The nanobody covered a loop and parts of the two flanking helices on dynein light chain from Emiliania huxleyi, a surface that mixed charged and hydrophobic side chains. All structures and binding outcomes here were computed, not measured.

Target sequence: MDDDEGVAFEGETIKPLVERIVQKEIAPDYLWNAKSSDLQSVVIENILKELAAENENAAREGKRPFKFVVLCELQQNVGAGLANACTCHWDSSTDGHCVFKYETEHVQALVTVYGVQN

Starting nanobody: EVQLQASGGGLVQPGGSLRLSCAASGIISDSFAMSWYRQAPGKQREVVATIITADLTTYQDSVEGRFTISRDMAKNTVYLQMNSLKPEDTAVYFCNALNRDNYDRRYWGQGTQVTVSS

Modelled complex:
């Protein structure tokens, strides 16, 4: 029955991996450009790869896996304002999210991981 | 310790071409982001081009389509091919290496002068 046990989203585990990947992939010298979607894809894919590894670890401990959504918003750092909001209709006892904001001279990145347990 | 040596500058007519080279002493792994900066008289140093991987390059808007950054890992060298040169490209050009695994480790080369004049 341990395989059916629900666990809460572990933001303390997820946020450091997001921070590491975002800080590595979005170099301070990166200039915003028309192909910035390529950088966003690299960031998202590397985060999802690490999250898949976290699900594998959870399975070895008899825990149910999460479904993840990764959102990467990349904006040119030109002084424009941005307001962003999200709310979720989900199981607050298990589901959660974490957000990492990263800024360089040239770009701002807002990376969010949502975790929803089956 | 990494040391960078930029070369290939010179005097060229408008519309001409130059190729800058930045040779590194010490090991420059693929975890490094490599950039070219330039500084015109009386102006601040600005990033011109950055290469993170062969497929992930960025350019300042004013040089996009005219300049190409590339990297030869075997020769431990970064290049800037500059075509269709304009008088406003006149500056001292510097290469830069940034370790993406440790952003406290940024290295600068000596400058090489590029002058575009009739």
């Amino acid at each position: 029955m341990d395989d059916d046990e629900g666990v809460a989203f572990e933001g303390e585990t997820i946020k450091p991996l997001v921070e590491r990947i975002v800080q590595k992939e979005i170099a301070p010298d990166y200039l915003w450009n028309a192909k910035s979607s390529d950088l966003q894809s690299v960031v998202i894919e590397n985060i999802l790869k690490e999250l898949a590894a976290e699900n594998e670890n959870a399975a070895r401990e008899g825990k149910r896996p999460f479904k993840f959504v990764v959102l990467c918003e990349l904006q040119q750092n030109v002084g424009a304002g941005l307001a962003n909001a999200c709310t979720c209709h989900w199981d607050s006892s298990t589901d959660g999210h974490c957000v990492f904001k990263y800024e360089t001279e040239h770009v701002q990145a807002l990376v969010t991981v949502y975790g929803v347990q089956n | 310790e990494v040391q960078l040596q930029a070369s290939g500058g010179g005097l060229v007519q408008p519309g001409g071409s130059l190729r800058l080279s930045c040779a590194a002493s010490g090991i420059i792994s693929d975890s490094f982001a490599m950039s070219w900066y330039r500084q015109a008289p009386g102006k601040q140093r600005e990033v011109v081009a950055t290469i993170i991987t062969a497929d992930l390059t960025t350019y300042q808007d004013s040089v996009e389509g005219r300049f190409t950054i590339s990297r030869d890992m075997a020769k431990n060298t970064v290049y800037l091919q500059m075509n269709s040169l304009k008088p406003e490209d006149t500056a001292v050009y510097f290469c830069n290496a940034l370790n993406r695994d440790n952003y406290d480790r940024r290295y600068w080369g000596q400058g090489t002068q590029v002058t575009v004049s009739s």

Numbering ran sequentially along each chain, without an antibody scheme. At the start, the binder's Ser35, Tyr37, Thr50 and Arg106 surrounded Asp29 in the target's loop. The binder's CDR2 reached the target's Tyr30, Leu31 and Leu39, while CDR3 covered target Pro28 and the helical stretch from Gln23 to Glu25. Each mutant was made from the best design so far and compared with it.

Tyr59Phe in CDR2 with Asn96Asp in CDR3 was predicted to destabilize the complex severely. The original residues had only grazed target Leu31 and Asp29, respectively, yet the mutant could not be placed reliably. A new carboxylate beside the target's Asp29 may have been repelled.

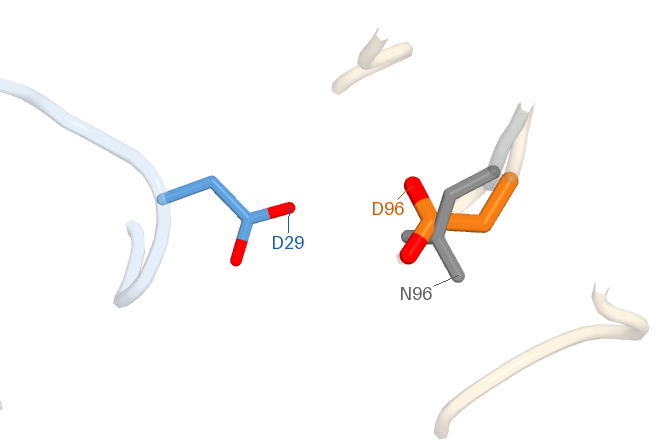
Asn96Asp near target Asp29, overlaid on the earlier pose, with old side chains gray, new ones orange and target residues blue. Here and below, any dashes link polar atoms that lie close in one sampled model; the discussion ignores those that don't recur across predictions.

Leu56Tyr in CDR2 and Leu98Ser in CDR3 brought a large predicted destabilization. The leucines had rested against target Leu39 and Pro28, and no dependable binding arrangement remained. Both hydrophobic contacts plausibly suited leucine better than a bulky phenol or a small hydroxyl.

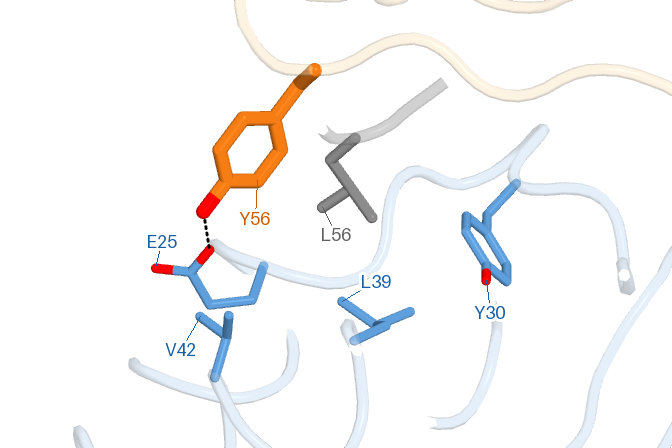
Leu56Tyr with target Glu25, Tyr30, Leu39 and Val42.

The CDR3 pair Arg100Thr and Asp101Tyr was expected to destabilize the complex greatly. Arg100 had formed a salt bridge with target Glu25 and a hydrogen bond to the Lys24 backbone, while Asp101 paired with that lysine's charge. Removing both charges may explain why the docking became uncertain.

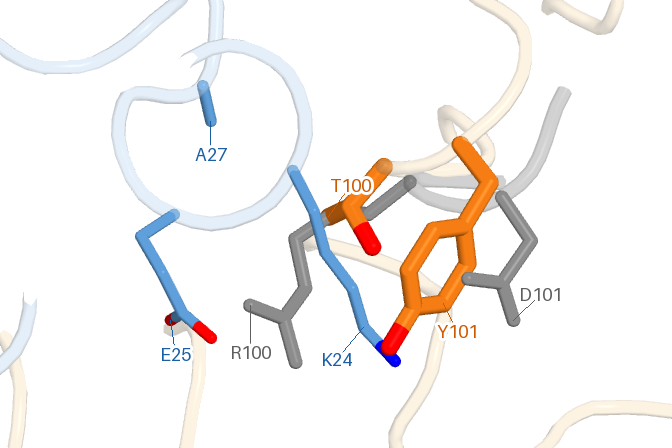
Arg100Thr and Asp101Tyr overlaid on the earlier pose, with target Lys24, Glu25 and Ala27.

With Tyr103Ile and Arg105Glu, both in CDR3, the complex was predicted to be less stable. Tyr103 had lain against target Gln23 and Pro28 and hydrogen-bonded to the Gln23 backbone, whereas isoleucine only brushed Gln23. Position 105 made no consistent contact either way, and framework Val47 gained one with target His106. The cost could have come from the lost contacts or the charge reversal.

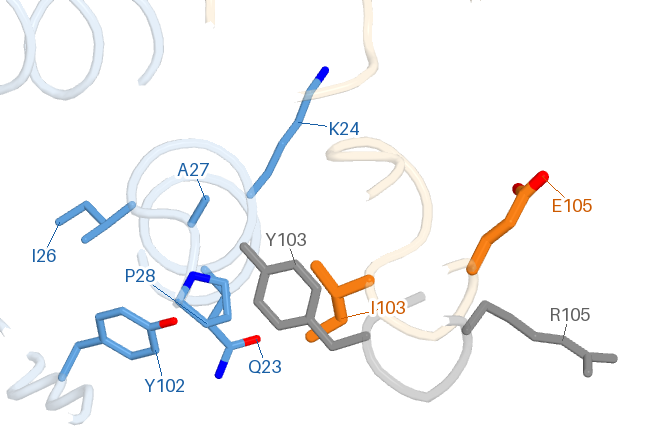
Tyr103Ile and Arg105Glu with target Gln23, Lys24, Ile26, Ala27, Pro28 and Tyr102.

Thr50Arg and Thr58Asn in CDR2 were predicted to be strongly destabilizing. The threonines had hydrogen-bonded to the target backbone at Asp29 and Leu31, respectively, and the mutant lacked a credible pose. Such close approaches probably left little room for longer side chains.

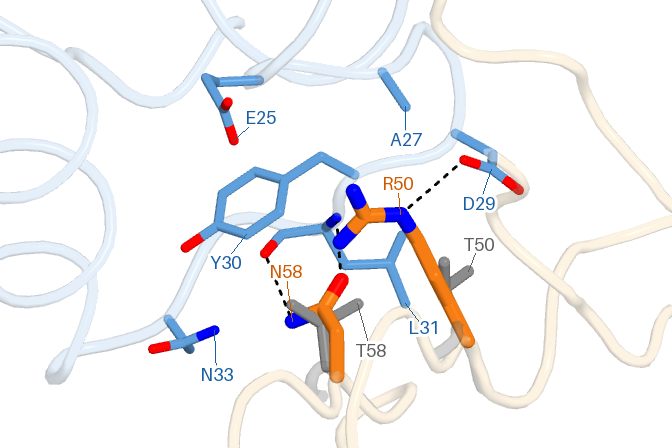
Thr50Arg and Thr58Asn with target Glu25, Ala27, Asp29, Tyr30, Leu31 and Asn33.

For Thr58Leu with Tyr59Met in CDR2, the prediction was a steep loss of stability. Thr58 had nestled against target Tyr30 and Leu31, while Tyr59 hardly reached Leu31. The mutant's placement was unresolved, perhaps because leucine added bulk and removed a hydroxyl next to the target's backbone.

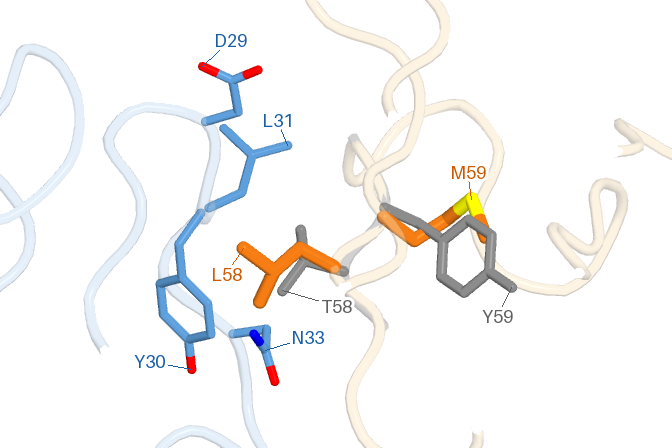
Thr58Leu and Tyr59Met overlaid on the earlier pose, with target Asp29, Tyr30, Leu31 and Asn33.

Thr58Ser with Tyr59Ser was predicted to stabilize the complex, and this mutant became the best design so far. Ser58 kept the contacts with target Tyr30 and Leu31, including the backbone hydrogen bond, and Ser59 remained marginal. A small hydroxyl appeared sufficient at 58, but the unchanged contacts did not explain the gain.

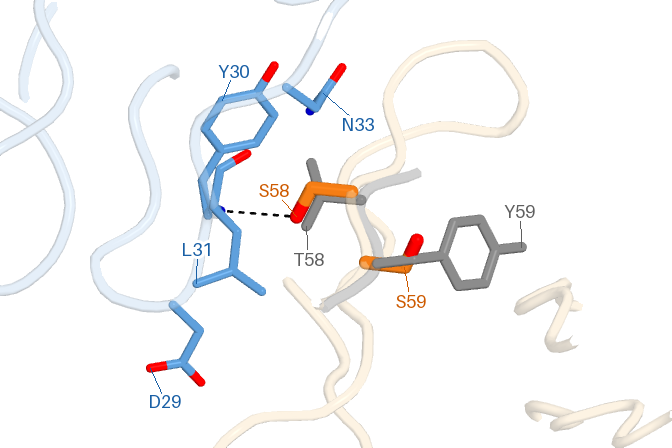
Thr58Ser and Tyr59Ser with target Asp29, Tyr30, Leu31 and Asn33.

Arg100Trp and Arg106Tyr in CDR3 sharply destabilized the modelled complex. The arginines had formed salt bridges with target Glu25 and Asp29, respectively. Aromatic rings could not supply those charges, a possible reason that no trustworthy pose emerged.

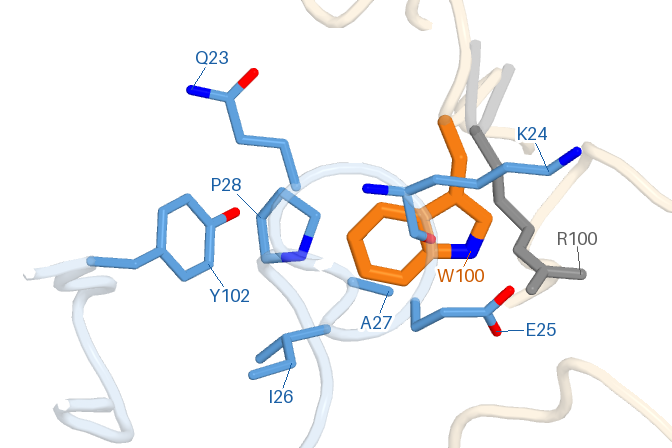
Arg100Trp overlaid on the earlier pose, with target Gln23 through Pro28 and Tyr102.

At the same positions, Arg100Lys with Arg106Ser was predicted to destabilize the complex heavily, leaving its geometry uncertain. Lysine preserved the charge that had faced target Glu25, but serine removed the one facing Asp29. This cast suspicion on the loss of Arg106, although it was never changed alone.

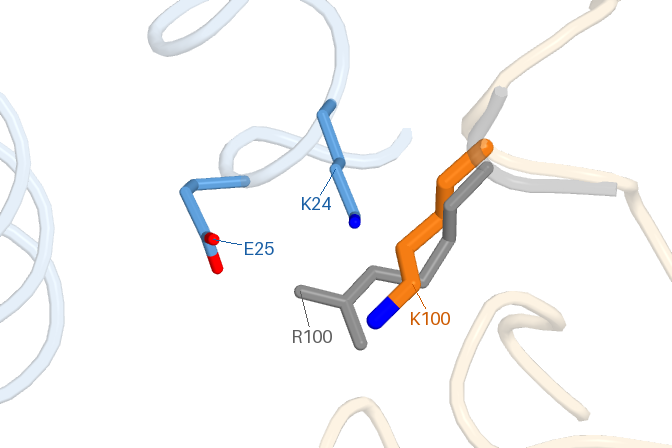
Arg100Lys overlaid on the earlier pose, with target Lys24 and Glu25.

A large predicted destabilization followed Ile52Pro and Ser58Thr in CDR2. Ile52 had touched target Ala27 and Ser58 had held Tyr30 and Leu31, but the mutant found no reliable position. Since threonine had made those same contacts earlier, proline was the likelier cause, possibly by distorting the backbone.

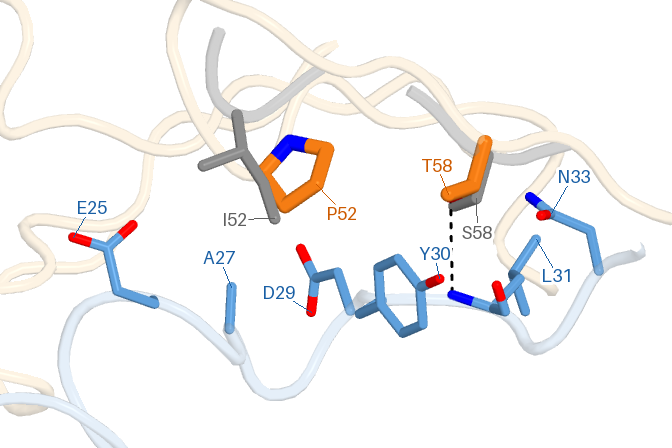
Ile52Pro and Ser58Thr with target Glu25, Ala27, Asp29, Tyr30, Leu31 and Asn33.

Ile52Leu in CDR2 with Tyr103Leu in CDR3 stabilized the predicted complex, and both were carried forward. Position 52 shifted from target Ala27 to Tyr30. Leu103 gave up tyrosine's hydrogen bonds to the target's Gln23 and Lys24 backbone and only skimmed Pro28, but the binder's Arg100 and Asp101 gained contact with Ala27 and Lys24, respectively. The tyrosine was thus dispensable here, perhaps because its neighbors compensated.

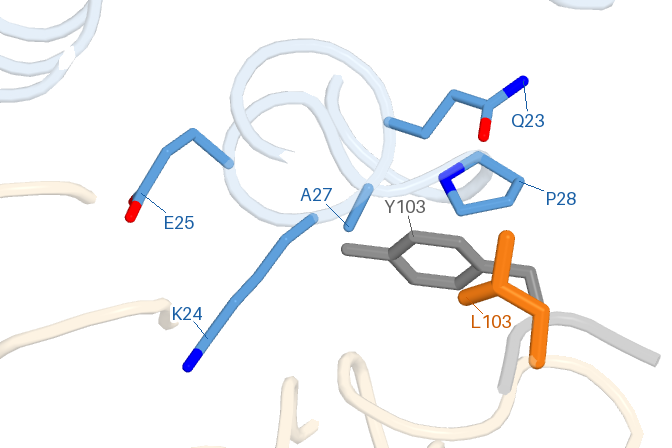
Tyr103Leu with target Gln23, Lys24, Glu25, Ala27 and Pro28.

Leu52Ala in CDR2 with Leu98Phe in CDR3 was computed to be highly destabilizing. Alanine no longer reached target Tyr30, while phenylalanine still met Pro28. The binder's Ser35 drew closer to target Asp29, but Thr50 lost its hydrogen bond there and Arg100 lost Glu25 and Ala27. Shrinking one hydrophobic residue while enlarging another may have shifted the whole fit.

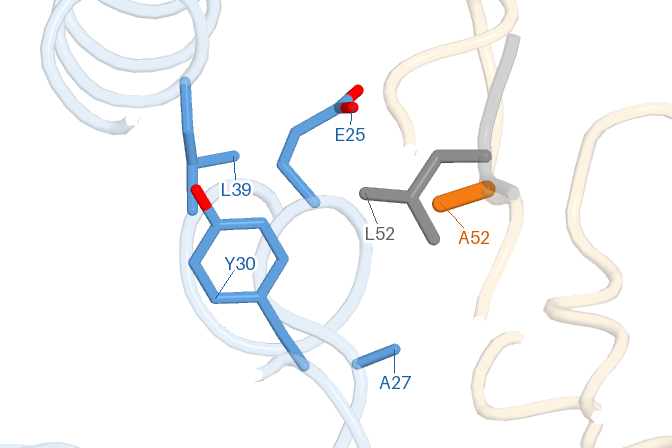
Leu52Ala with target Glu25, Ala27, Tyr30 and Leu39.

Ser35Leu in CDR1 and Leu52Met in CDR2 were predicted to destabilize the complex. Methionine retained target Tyr30, and Leu35 pressed against Asp29, which serine had only lightly touched in the best design so far. However, the binder's Tyr37 and Thr50 lost contacts with that aspartate, and Arg100 left target Ala27. Leucine may have crowded a polar site.

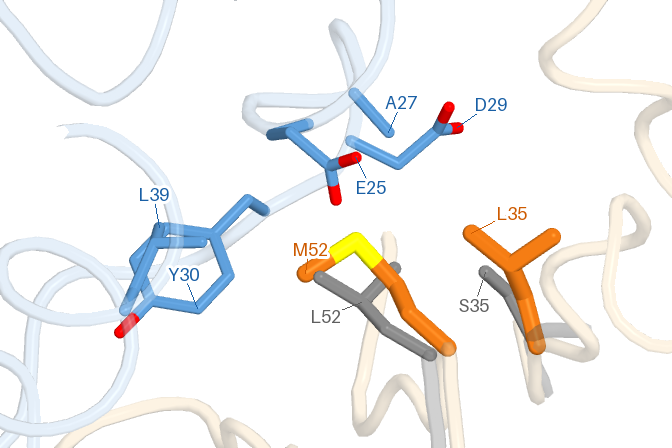
Ser35Leu and Leu52Met with target Glu25, Ala27, Asp29, Tyr30 and Leu39.

The complex was also expected to be destabilized by Arg100His with Asp101Leu in CDR3. Histidine hydrogen-bonded to the target backbone at Gln23 and Lys24 but lacked arginine's Glu25 salt bridge and Ala27 contact. Leu101 lost hold of target Lys24 altogether. The new hydrogen bonds apparently did not make up for these losses.

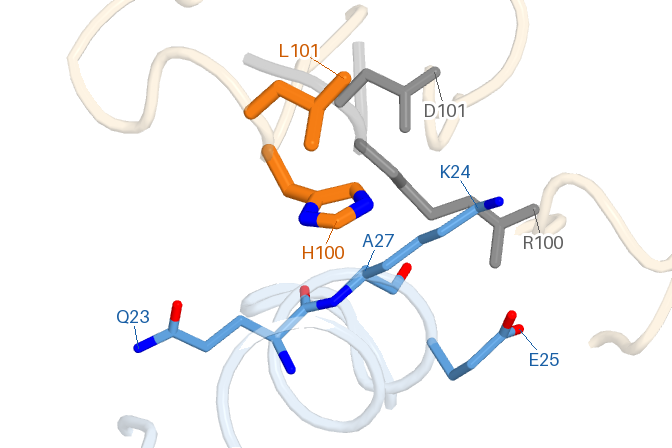
Arg100His and Asp101Leu with target Gln23, Lys24, Glu25 and Ala27.

Ser29Phe in CDR1 with Asp55Gly in CDR2 was predicted to stabilize the complex, giving a new best design so far. Neither new residue touched the target consistently, so the effect seemed indirect. Asp55 had sat at the edge of target Asp38, and removing it may have relieved repulsion or let CDR2 relax. The binder's Leu52 added target Ala27 and Leu39, and its Asp30 gained a backbone hydrogen bond to Lys24, although Arg100 lost the Glu25 salt bridge.

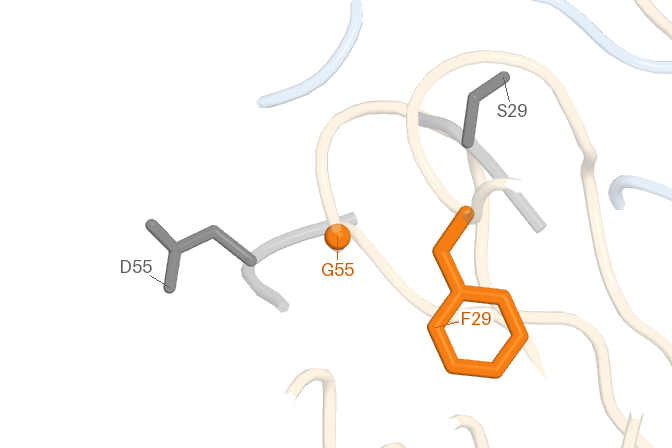
Ser29Phe and Asp55Gly, with the old binder overlaid on the new pose and no target residue close enough to draw.

Thr57Asn and Ser58Leu in CDR2 produced a major predicted destabilization, with no convincing pose. Thr57 had only fringed target Tyr30 and Asn33, whereas Ser58 hydrogen-bonded to the Leu31 backbone. This second leucine at 58 strengthened the inference that the site needed a small hydroxyl.

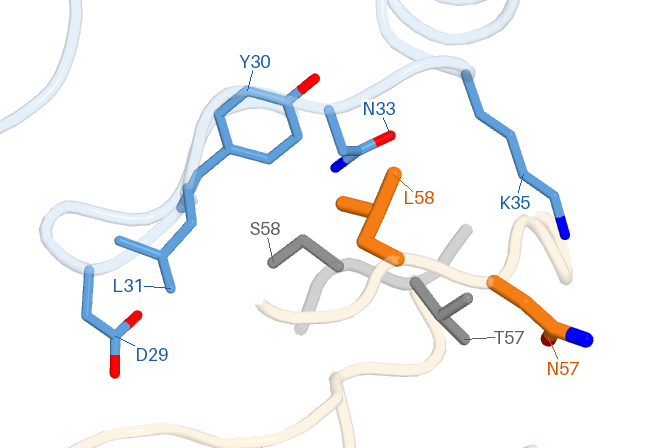
Thr57Asn and Ser58Leu with target Asp29, Tyr30, Leu31, Asn33 and Lys35.

Together, Leu52Arg and Leu56Gly in CDR2 were predicted to destabilize the complex drastically. Leu52 had covered target Ala27, Tyr30 and Leu39, and Leu56 had covered Asp38, Leu39 and Val42. The mutant could not be docked with certainty, probably because a charge and a gap replaced the cover over a largely hydrophobic patch.

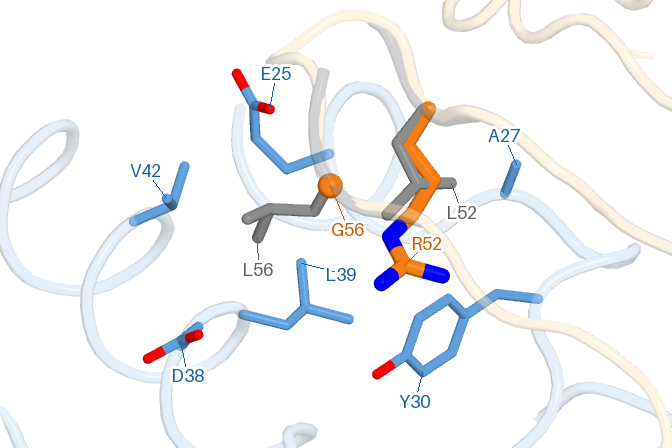
Leu52Arg and Leu56Gly overlaid on the earlier pose, with target Glu25, Ala27, Tyr30, Asp38, Leu39 and Val42.

Thr53Asn in CDR2 with Asp101Ala in CDR3 left the modelled complex far less stable. Thr53 had leaned on target Lys24 and hydrogen-bonded to Glu25, but asparagine scarcely reached either, and alanine forfeited the Lys24 salt bridge. The binder's Arg100 gained a hydrogen bond to the Lys24 backbone but lost one to target Tyr102, while Asp30 and Leu56 lost Lys24 and Val42, respectively. Loosening two holds on one helix seemed to unsettle the wider interface.

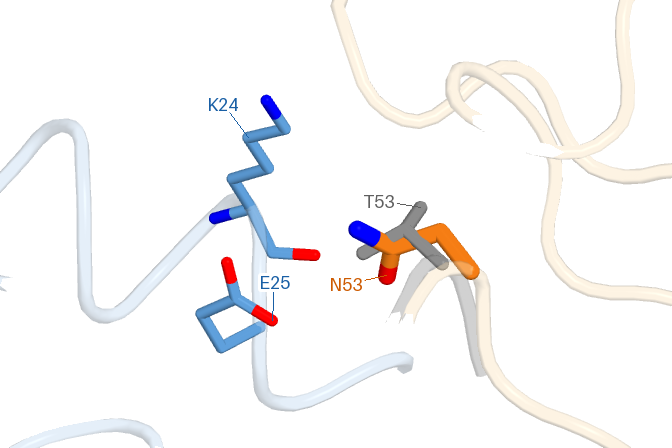
Thr53Asn with target Lys24 and Glu25.

Ser35Asp in CDR1 with Ser58His in CDR2 was predicted to be severely destabilizing. The serines had hydrogen-bonded to target Asp29 and the Leu31 backbone, respectively, and the mutant had no well-defined placement. Like charges meeting at Asp29 and a ring crowding the loop were both plausible causes.

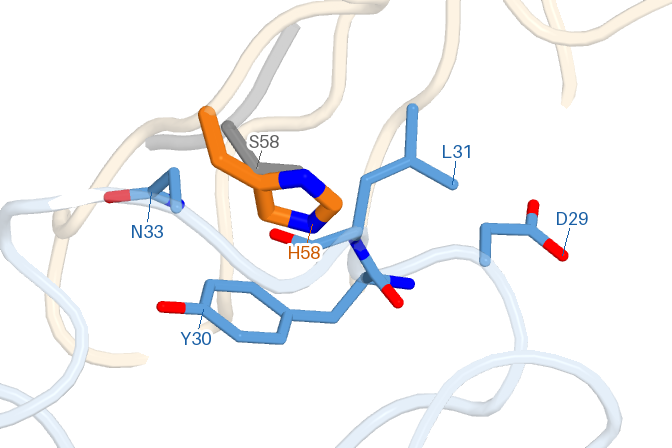
Ser58His overlaid on the earlier pose, with target Asp29, Tyr30, Leu31 and Asn33.

The best design overall carried Ser29Phe, Ile52Leu, Asp55Gly, Thr58Ser, Tyr59Ser and Tyr103Leu. Its interface was modelled confidently, and its complex was predicted to be much more stable than the starting one.

Final nanobody: EVQLQASGGGLVQPGGSLRLSCAASGIIFDSFAMSWYRQAPGKQREVVATILTAGLTSSQDSVEGRFTISRDMAKNTVYLQMNSLKPEDTAVYFCNALNRDNLDRRYWGQGTQVTVSS

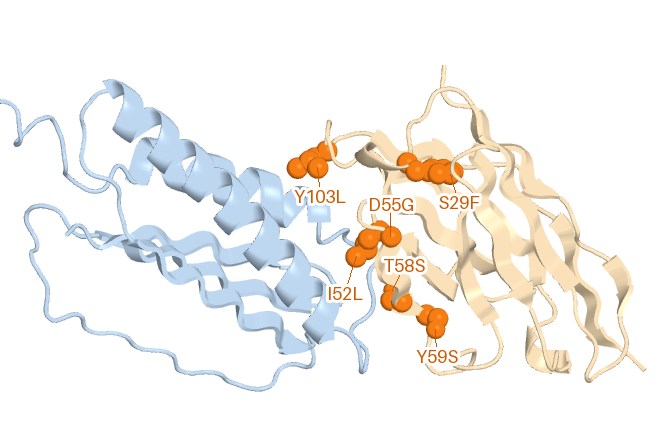
The final complex, with the target pale blue, the binder pale orange and side chains that differed from the start as orange spheres.

Because mutations came in pairs, the preferences at single positions remained inferences. The predictions favored surrounding target Asp29 with the binder's hydroxyl-bearing Ser35, Tyr37 and Thr50 and positively charged Arg106, with serine at 58 against the backbone of target Leu31. They favored leucines at binder positions 52 and 56 over the target's Ala27, Tyr30, Leu39 and Val42, and at 98 over Pro28. Along the target's Gln23 to Glu25, they favored binder Thr53, Arg100 and an acidic Asp101 facing Lys24, while 103 tolerated leucine and Arg100's salt bridge proved dispensable. They weighed against acidic residues near target Asp29, bulk at binder positions 35, 50 and 58, proline or charge at 52, and trimming the leucines that covered the target's hydrophobic surface.